# Editing an antibody Fv against a MarR-type protein

The antibody covers a largely helical surface of an HTH marR-type domain-containing protein. The site is mostly polar, with an acidic loop, nearby arginines and a few hydrophobic side chains. All structures and outcomes here are predictions, with no measured affinities behind them.

Target sequence: MRATNGGFLISQVKQVQGRVFDAMLQEAGIEEFNGAQGRILYILWQEDNLPIVELSRRTGLAKTTLTGMLDRMEEKGILERRFDKKDRRQVRIILSDKARELNDKYNQVSDAMNERFYRGFTDSEIKQFEETLERILRNLTQE

Starting Fv: VH: EVQLQQSGAELVKAGASVKLSCPASGLRLIFNIMHWVKQRPEQGLEWIGRINPYYRDTKFDPKFQGKATITADTSSNTAYLQLSSLTSEDTAVYYCARQYFRSLVYWGQGTTLTVSS VL: DIQMTQSSSSFSVSLGDRVTITCKATEDVRNYVAWYQQKPGSAPRLLISGASKLQTGVPSRFSGSGSGKDYTLSITSLQTEDVATYYCQQNFYSPWTFGGGTKLEIK

Folding the sequences together gives this model.
Amino acid sequence: MRATNGGFLISQVKQVQGRVFDAMLQEAGIEEFNGAQGRILYILWQEDNLPIVELSRRTGLAKTTLTGMLDRMEEKGILERRFDKKDRRQVRIILSDKARELNDKYNQVSDAMNERFYRGFTDSEIKQFEETLERILRNLTQE
Amino acid sequence: EVQLQQSGAELVKAGASVKLSCPASGLRLIFNIMHWVKQRPEQGLEWIGRINPYYRDTKFDPKFQGKATITADTSSNTAYLQLSSLTSEDTAVYYCARQYFRSLVYWGQGTTLTVSS
Amino acid sequence: DIQMTQSSSSFSVSLGDRVTITCKATEDVRNYVAWYQQKPGSAPRLLISGASKLQTGVPSRFSGSGSGKDYTLSITSLQTEDVATYYCQQNFYSPWTFGGGTKLEIK
């Protein structure tokens, strides 16, 4: 077994990237959400109108923790709750028009983050790096 | 740079099953929601369903429940549509498409399926 | 399921015309409407997302509008390359649903 630092470096990159991205969001005038809430929005920007139970599954957050975050986001007018048309016992989460309009601004910040993240990289280096991360993900999720 | 190279035309007998493939390049399938769309000759577009491989979640139009199965093989970077118990109503062009945010931006060229009696 | 109804299955048009294609949803779809162009023998091409957002590379003579249940695709100064079938689609409710299509034909 040889000494490796990949796991430590991934943890450090994730932590630093998070702080940098939060600062970039603030600089862009996006004050409506933090990075954790941004993860919820990213899911809904891809597939809006999701049941809370599905959001809990996708985020890995306990329903109680997620509910507290959703309450805060709803207070800020970022999302709303509605009954599920097919199962009226379930509550669905829907982006407000305000949050939908933030998608483009978020994408601009995300693009700027990618430019900073990959500064000095060639296209070939980026491809190799992402493929390697995918291999690691498969190793960790397959058993 | 994104390309969806769908499998070639299929001629299959009624009652059989078929598995249509959509190999992808220029994207990582595990992070991309993939859709299947049916178009009968001289007809409009019908949404069959979609798969989100990361969350292992599939959705179908109810009229394709039990008819269609959508899968993704992330190791070969290929999405699949399997159709069972084929009838003449299944004769159509089948498109795979990659979702970008909320819309179908990248489409395969389509696979023509012909079901013979 | 949400039905998307396009009021006309075809239009006869002349070059330079202003063309308006309408699409009506059975429920409020919250502007989660896309418009696609399809030419014979080809896959559909996305023109408009989010009811009004023009996709990169799509000519500015195309525009989308609407809200609630009622949505419109407009083409100003029709060109020969705009002869195609146009589909609306809602993507707020599962299942996603397409309109029946509107074919433009040159007079």

Numbering is sequential along each chain. Binder residues are marked VH or VL, and unmarked numbered residues belong to the target. Initially, VH Ile33, VH Arg102 and VL Tyr32 meet the segment from Gln46 to Asp48, while CDR-H2 faces Arg57 and Arg58. Each variant is made from and compared with the template, the best design so far.

## Variant 1

VH Asp57 to Gly with VL Phe92 to Asn ranks far worse. In the template, the aspartate forms a salt bridge with Arg58, although close to acidic Glu47 and Glu54, and the phenyl ring rests against Asn49 and Ile94. The variant cannot be placed reliably, so its contacts are unknown and neither edit can be singled out.

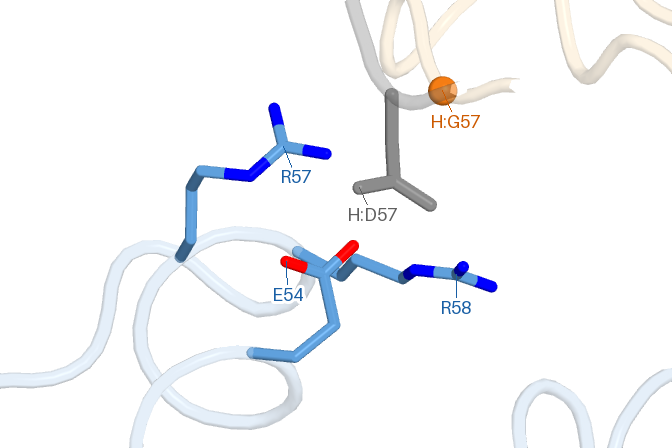
VH Asp57 to Gly near Glu54, Arg57 and Arg58, with the old side chain gray, the new residue orange and target residues blue. Each close-up shows one of several predicted models, with close polar atoms joined by dashes; the text follows the consensus of the predictions, so the two can differ.

## Variant 2

VH Phe101 to Tyr with VL Phe92 to Ser gives a predicted loss. The tyrosine keeps the old ring's contact with Asn107 but not Asn103, and the small serine gives up Asn49 and Ile94. VL Arg30 also switches its salt bridge from Glu80 to Asp48. Reduced packing at either site may be responsible.

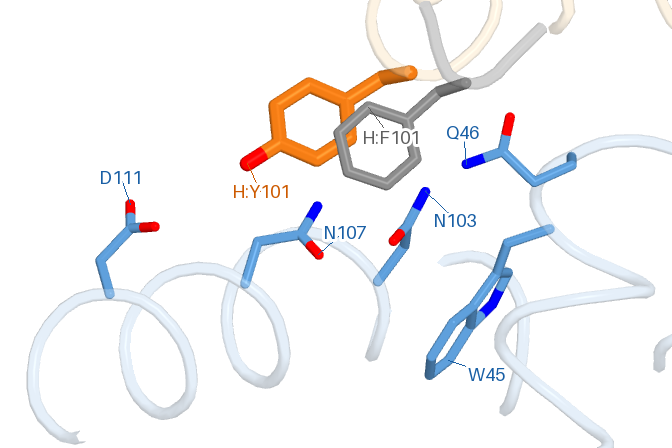
VH Phe101 to Tyr, with Asn103 and Asn107.

## Variant 3

With VH Arg28 to Lys and VH Tyr55 to Gly, the Fv is expected to be a much weaker binder. The arginine pairs with Glu134, while the tyrosine lies against Arg58 and bonds through its backbone to Arg57. Lysine preserves charge, whereas glycine removes a side chain and adds flexibility, but no dependable pose shows which matters.

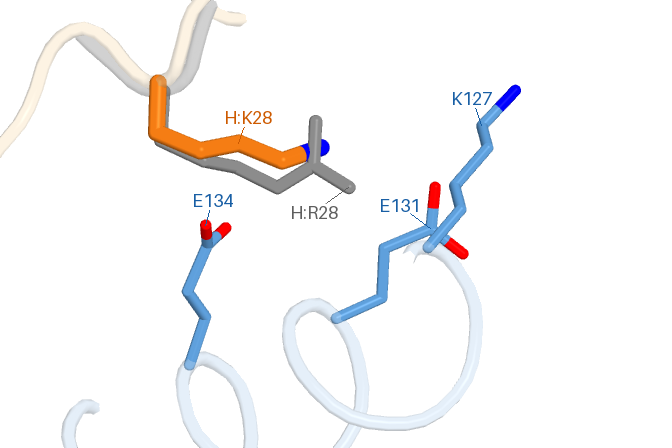
VH Arg28 to Lys near Glu131 and Glu134, with the variant overlaid on the earlier pose.

## Variant 4

VL Asn31 to Ile with VL Phe92 to Asn is far inferior by the score. VL Asn31 only grazes Arg100 in the template, and the variant's placement is uncertain. Every variant lacking VL Phe92 so far fares poorly, suggesting that its ring is useful, though it never changes alone.

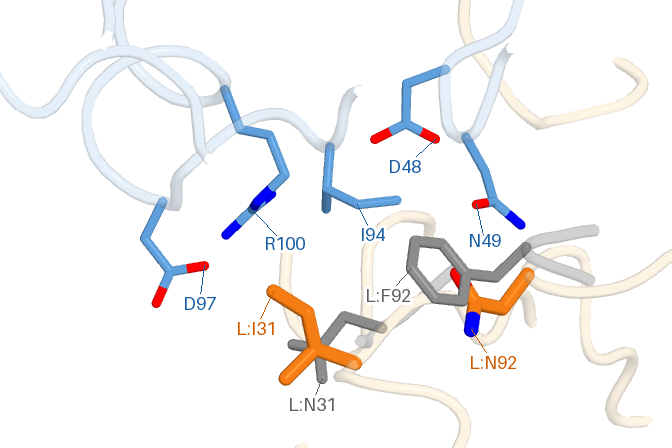
VL Phe92 to Asn and VL Asn31 to Ile, with Asn49, Ile94 and Arg100.

## Variant 5

VH Asn52 to Tyr ranks better and becomes the template. The asparagine lightly brushes Glu47 and Arg58; the tyrosine does the same and just reaches Gln46. The larger ring may fill space better, but such faint contacts do not clearly explain the gain.

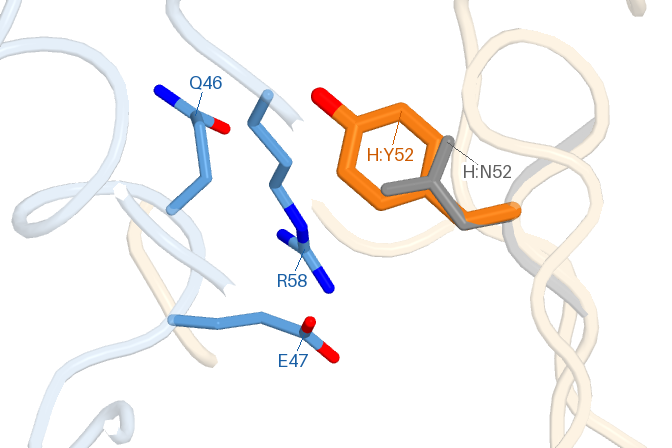
VH Asn52 to Tyr near Gln46, Glu47 and Arg58, with the old binder overlaid on the new pose.

## Variant 6

After VH Tyr52 to Glu and VH Phe101 to His, the modelled interaction gets weaker. The glutamate gains a salt bridge with Arg58 but sits near Glu47, where repulsion may offset it. Histidine trades packing against Asn103 and Asn107 for a hydrogen bond to Asn103, and VH Ile33 no longer rests on Glu47.

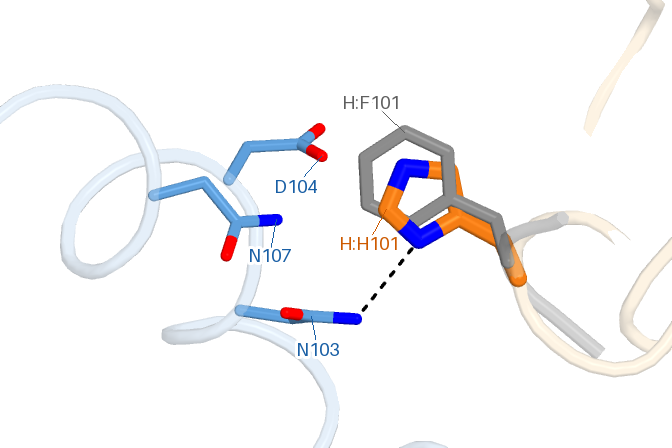
VH Phe101 to His, with Asn103, Asp104 and Asn107.

## Variant 7

VH Tyr55 to Met ranks worse. Methionine retains both the backbone hydrogen bond to Arg57 and the packing against Arg58, so the contacts leave this loss unexplained.

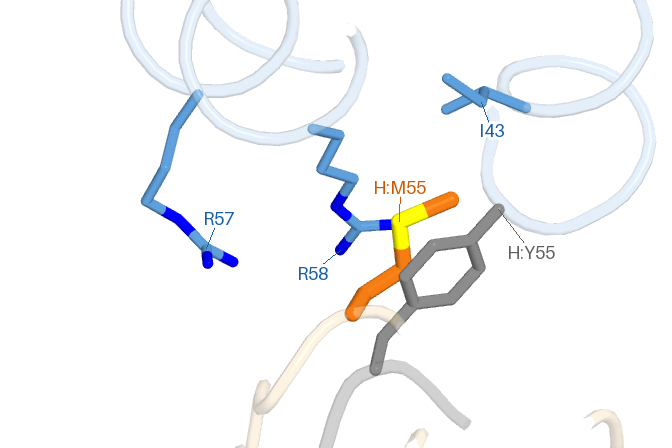
VH Tyr55 to Met, with Ile43, Arg57 and Arg58.

## Variant 8

VH Ile33 to His with VL Phe92 to Val brings a large predicted loss. A polar ring replaces the aliphatic side chain against Glu47, and a short branch replaces the ring against Asn49 and Ile94. Either could disturb the fit, but the variant has no trustworthy pose to examine.

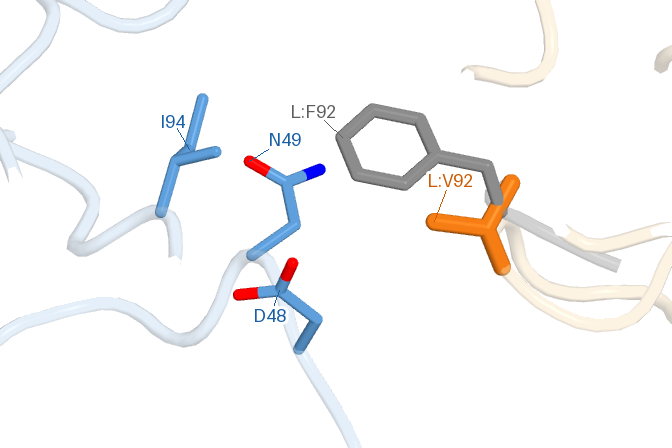
VL Phe92 to Val, with Asp48, Asn49 and Ile94.

## Variant 9

VH Ile33 to Leu with VH Tyr55 to Met is superior by the score, and both edits carry forward. Leucine still meets Glu47, while methionine lies along Arg57 and Arg58 without the backbone hydrogen bond. Salt bridges reorganize: VH Arg50 gains Glu54, VH Lys59 gains Glu47, and VH Asp57 moves from Arg58 to Arg57, away from the like charge of Glu47. Since methionine alone ranks worse, the gain appears to depend on leucine, by itself or in combination.

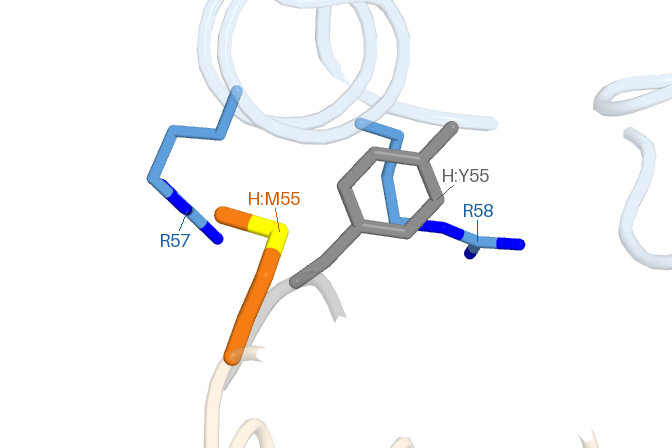
VH Tyr55 to Met near Arg57 and Arg58, with the old binder overlaid on the new pose.

## Variant 10

VH Arg102 to Lys ranks about the same and is not kept. Arginine bonds to the backbone of Trp45 and Gln46 and leans on Gln46 and Glu47. Lysine instead bonds to the backbone of Leu44 and Trp45 and leans on Trp45, apparently an even exchange.

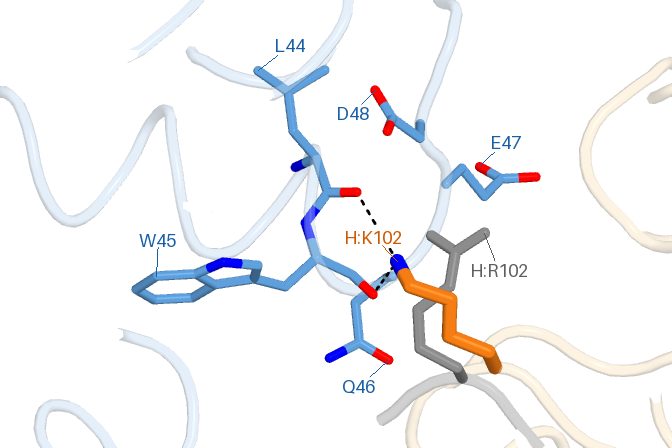
VH Arg102 to Lys, with the segment from Leu44 to Asp48.

## Variant 11

VH Gln99 to Tyr with VH Arg102 to Glu leaves predicted binding essentially unchanged, so the template stays. Tyrosine moves a hydrogen bond from the backbone of Gln46 to that of Trp45 and sits against Gln46. Glutamate exchanges the arginine's contacts for a salt bridge with Arg100. Positive charge at VH position 102 therefore seems dispensable, at least in this pairing.

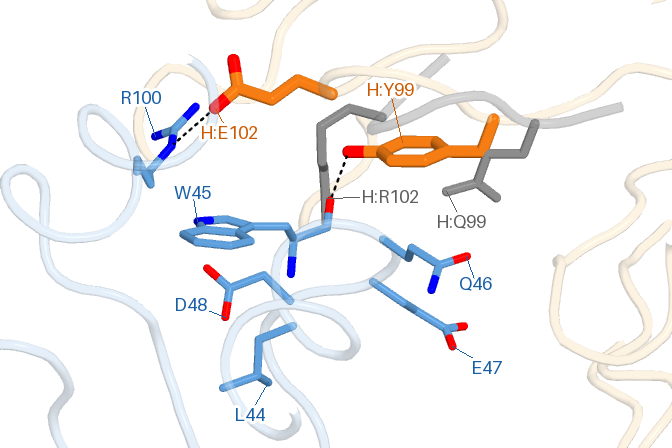
VH Arg102 to Glu and VH Gln99 to Tyr, with Trp45, Gln46 and Arg100.

## Variant 12

VH Arg28 to Lys with VL Arg30 to Lys is inferior by the score. VH Lys28 keeps the Glu134 salt bridge but loses the packing. VL Lys30 merely skims Arg100, giving up salt bridges with Glu80 and Asp97 and hydrogen bonds to Leu95 and Arg100. VL Tyr32 also loses its bond to Arg100. Charge alone seems not to replace arginine's broad, multi-donor head group.

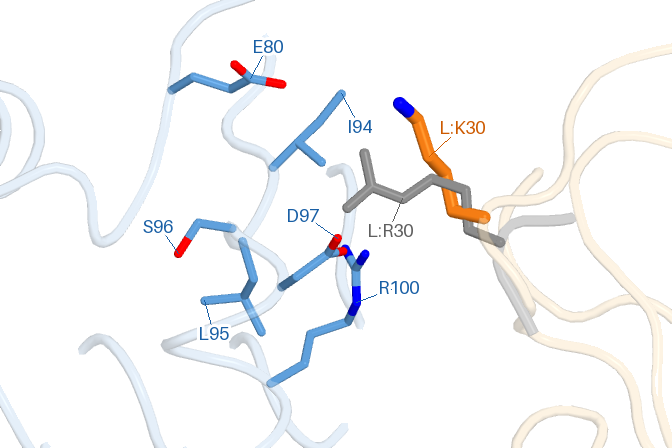
VL Arg30 to Lys, with Glu80, Leu95, Asp97 and Arg100.

## Variant 13

VH Phe31 to Trp is expected to give a weaker binder. Phenylalanine is only in marginal contact with Leu137, whereas tryptophan presses against Glu134 and hydrogen-bonds to it. However, VH Ile30 loses its packing with Glu134, as does VH Met55 with Arg58, suggesting that the bulkier ring unsettles other contacts.

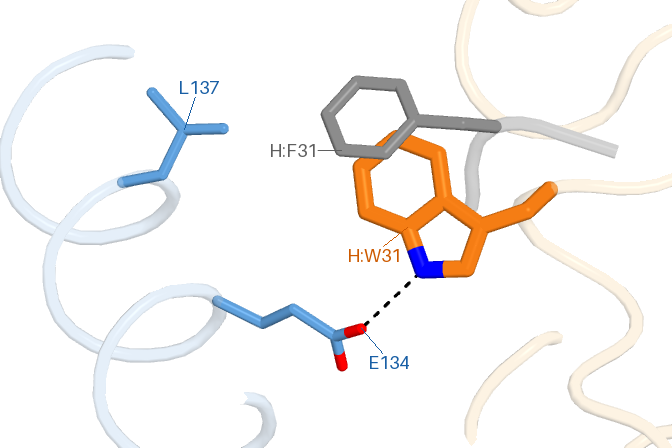
VH Phe31 to Trp, with Glu134 and Leu137.

## Variant 14

VH Tyr54 to Arg with VL Tyr32 to Arg ranks far worse. VH Arg54 loses most of the ring's contact with hydrophobic Leu137. VL Tyr32 both bonds to and packs against Asp48 and Arg100; its replacement pairs with Asp48 and bonds to the Leu95 backbone, but puts positive charge beside Arg100. Despite new salt bridges elsewhere, VH Ile30 and VH Leu33 lose packing too, which may add to the cost.

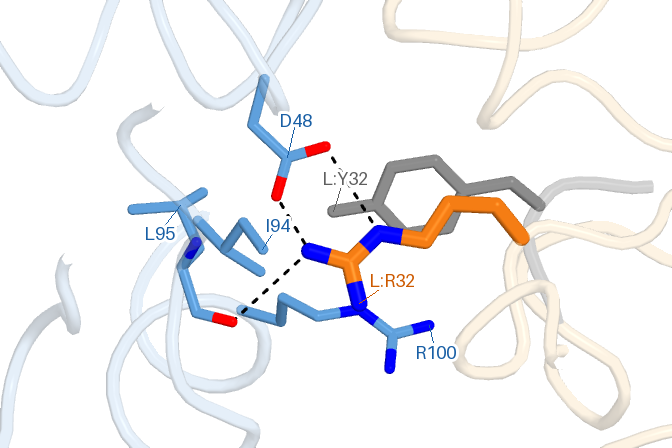
VL Tyr32 to Arg, with Asp48, Leu95 and Arg100.

## Variant 15

VH Arg102 to Asn with VL Arg30 to Tyr yields a predicted gain and becomes the template. The pose shifts. In place of arginine's contacts along Trp45 to Glu47, asparagine forms a backbone-to-backbone hydrogen bond with Gln46 and bonds to both backbone and side chain of Asp48. VL Tyr30 rests on Lys85, abandoning the Glu80 and Asp97 salt bridges but also the like charge of Arg100.

The backbones of VH Phe31 and VH Leu33 now bond to Gln46, and VH Tyr100 meets Trp45. This closer fit plausibly outweighs the salt bridges lost by VH Arg50 and VH Asp57, though neither edit can be credited alone.

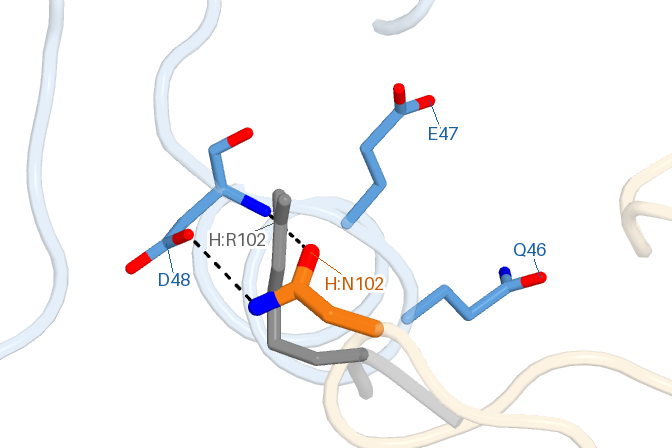
VH Arg102 to Asn near Gln46, Glu47 and Asp48, with the old binder overlaid on the new pose.

## Variant 16

With VH Asn102 to Arg and VL Tyr32 to Phe, the modelled interaction gets much weaker. Arginine replaces asparagine's bonds with a salt bridge to Asp48 and a bond to the Leu95 backbone, but approaches Arg100. Phenylalanine keeps the ring packing yet lacks the hydroxyl that bonds to Asp48. Although other contacts form, VH Phe31, VH Leu33 and VH Gln99 lose their bonds to Gln46, a likely part of the cost.

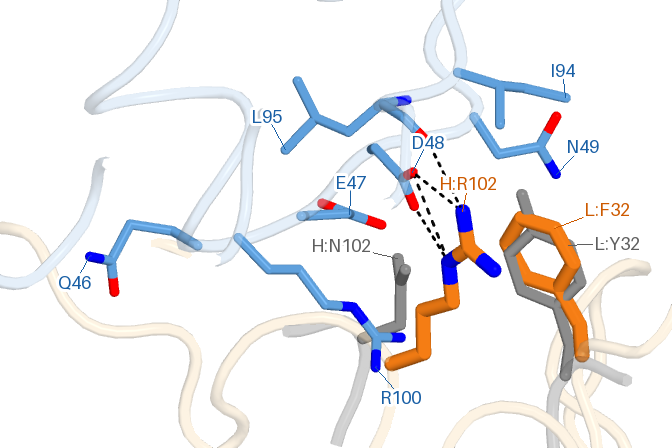
VH Asn102 to Arg and VL Tyr32 to Phe, with Gln46, Asp48, Asn49 and Arg100.

## Variant 17

VH Phe101 to Val with VL Tyr32 to Ser produces a large predicted loss. Valine keeps the backbone bond with Trp45 but not the ring's packing against Trp45, Arg100 and Asn103. Serine loses the hold on Asp48 and Asn49, and VH Asn102 loses its bond to the Asp48 side chain. The smaller residues probably leave the interface underfilled.

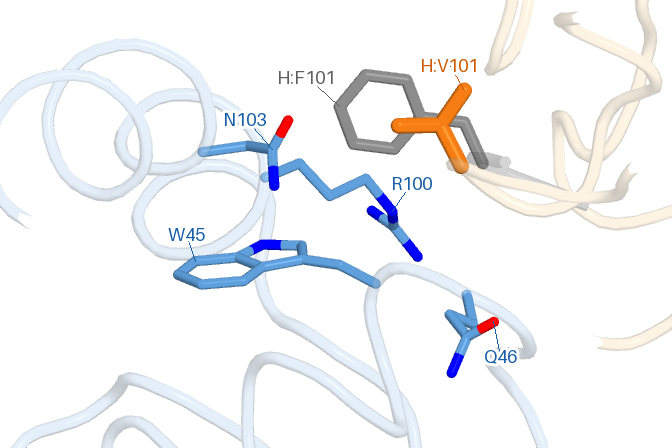
VH Phe101 to Val, with Trp45, Arg100 and Asn103.

## What the predictions favor

Variant 15 is the best overall, ranking far better than the start with a confidently modelled interface. It carries VH Ile33 to Leu, VH Asn52 to Tyr, VH Tyr55 to Met, VH Arg102 to Asn and VL Arg30 to Tyr.

Final Fv: VH: EVQLQQSGAELVKAGASVKLSCPASGLRLIFNLMHWVKQRPEQGLEWIGRIYPYMRDTKFDPKFQGKATITADTSSNTAYLQLSSLTSEDTAVYYCARQYFNSLVYWGQGTTLTVSS VL: DIQMTQSSSSFSVSLGDRVTITCKATEDVYNYVAWYQQKPGSAPRLLISGASKLQTGVPSRFSGSGSGKDYTLSITSLQTEDVATYYCQQNFYSPWTFGGGTKLEIK

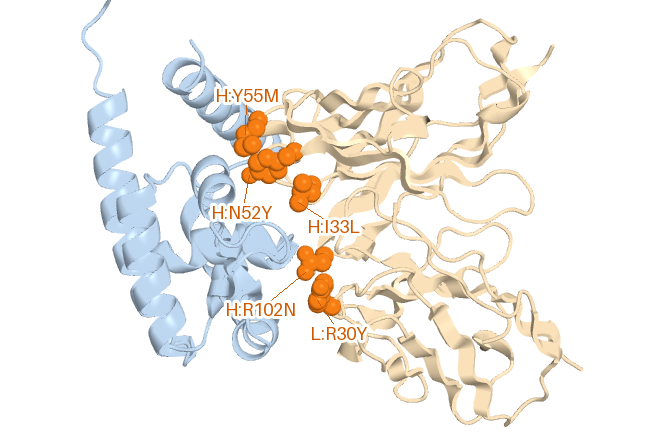
The final complex, with the target pale blue, the binder pale orange and side chains that differ from the start as orange spheres.

The predictions favor close hydrogen bonding to the segment from Trp45 to Asp48. Compact, neutral VH Asn102 supplies this with VH Gln99, VL Tyr32 and the CDR-H1 backbone, while aliphatic VH Leu33 covers Glu47. Aromatic rings surround that core: VH Tyr100 and VH Phe101 against Trp45 and Asn103, and VL Tyr32 against Asp48 and Asn49.

Farther out, large uncharged side chains suit the basic residues, with VH Tyr52 and VH Met55 at Arg58 and VL Tyr30 at Lys85, although the last two gain only alongside partner edits. VH Tyr54 covers Leu137, and VH Arg28 pairs with Glu134.

The results, mostly from paired edits, argue against shrinking VH Phe101, VL Tyr32 or VL Phe92, enlarging VH Phe31, or adding like charges beside Glu47 or Arg100. On this surface of mixed charge, a new salt bridge alone is a poor guide to a predicted gain.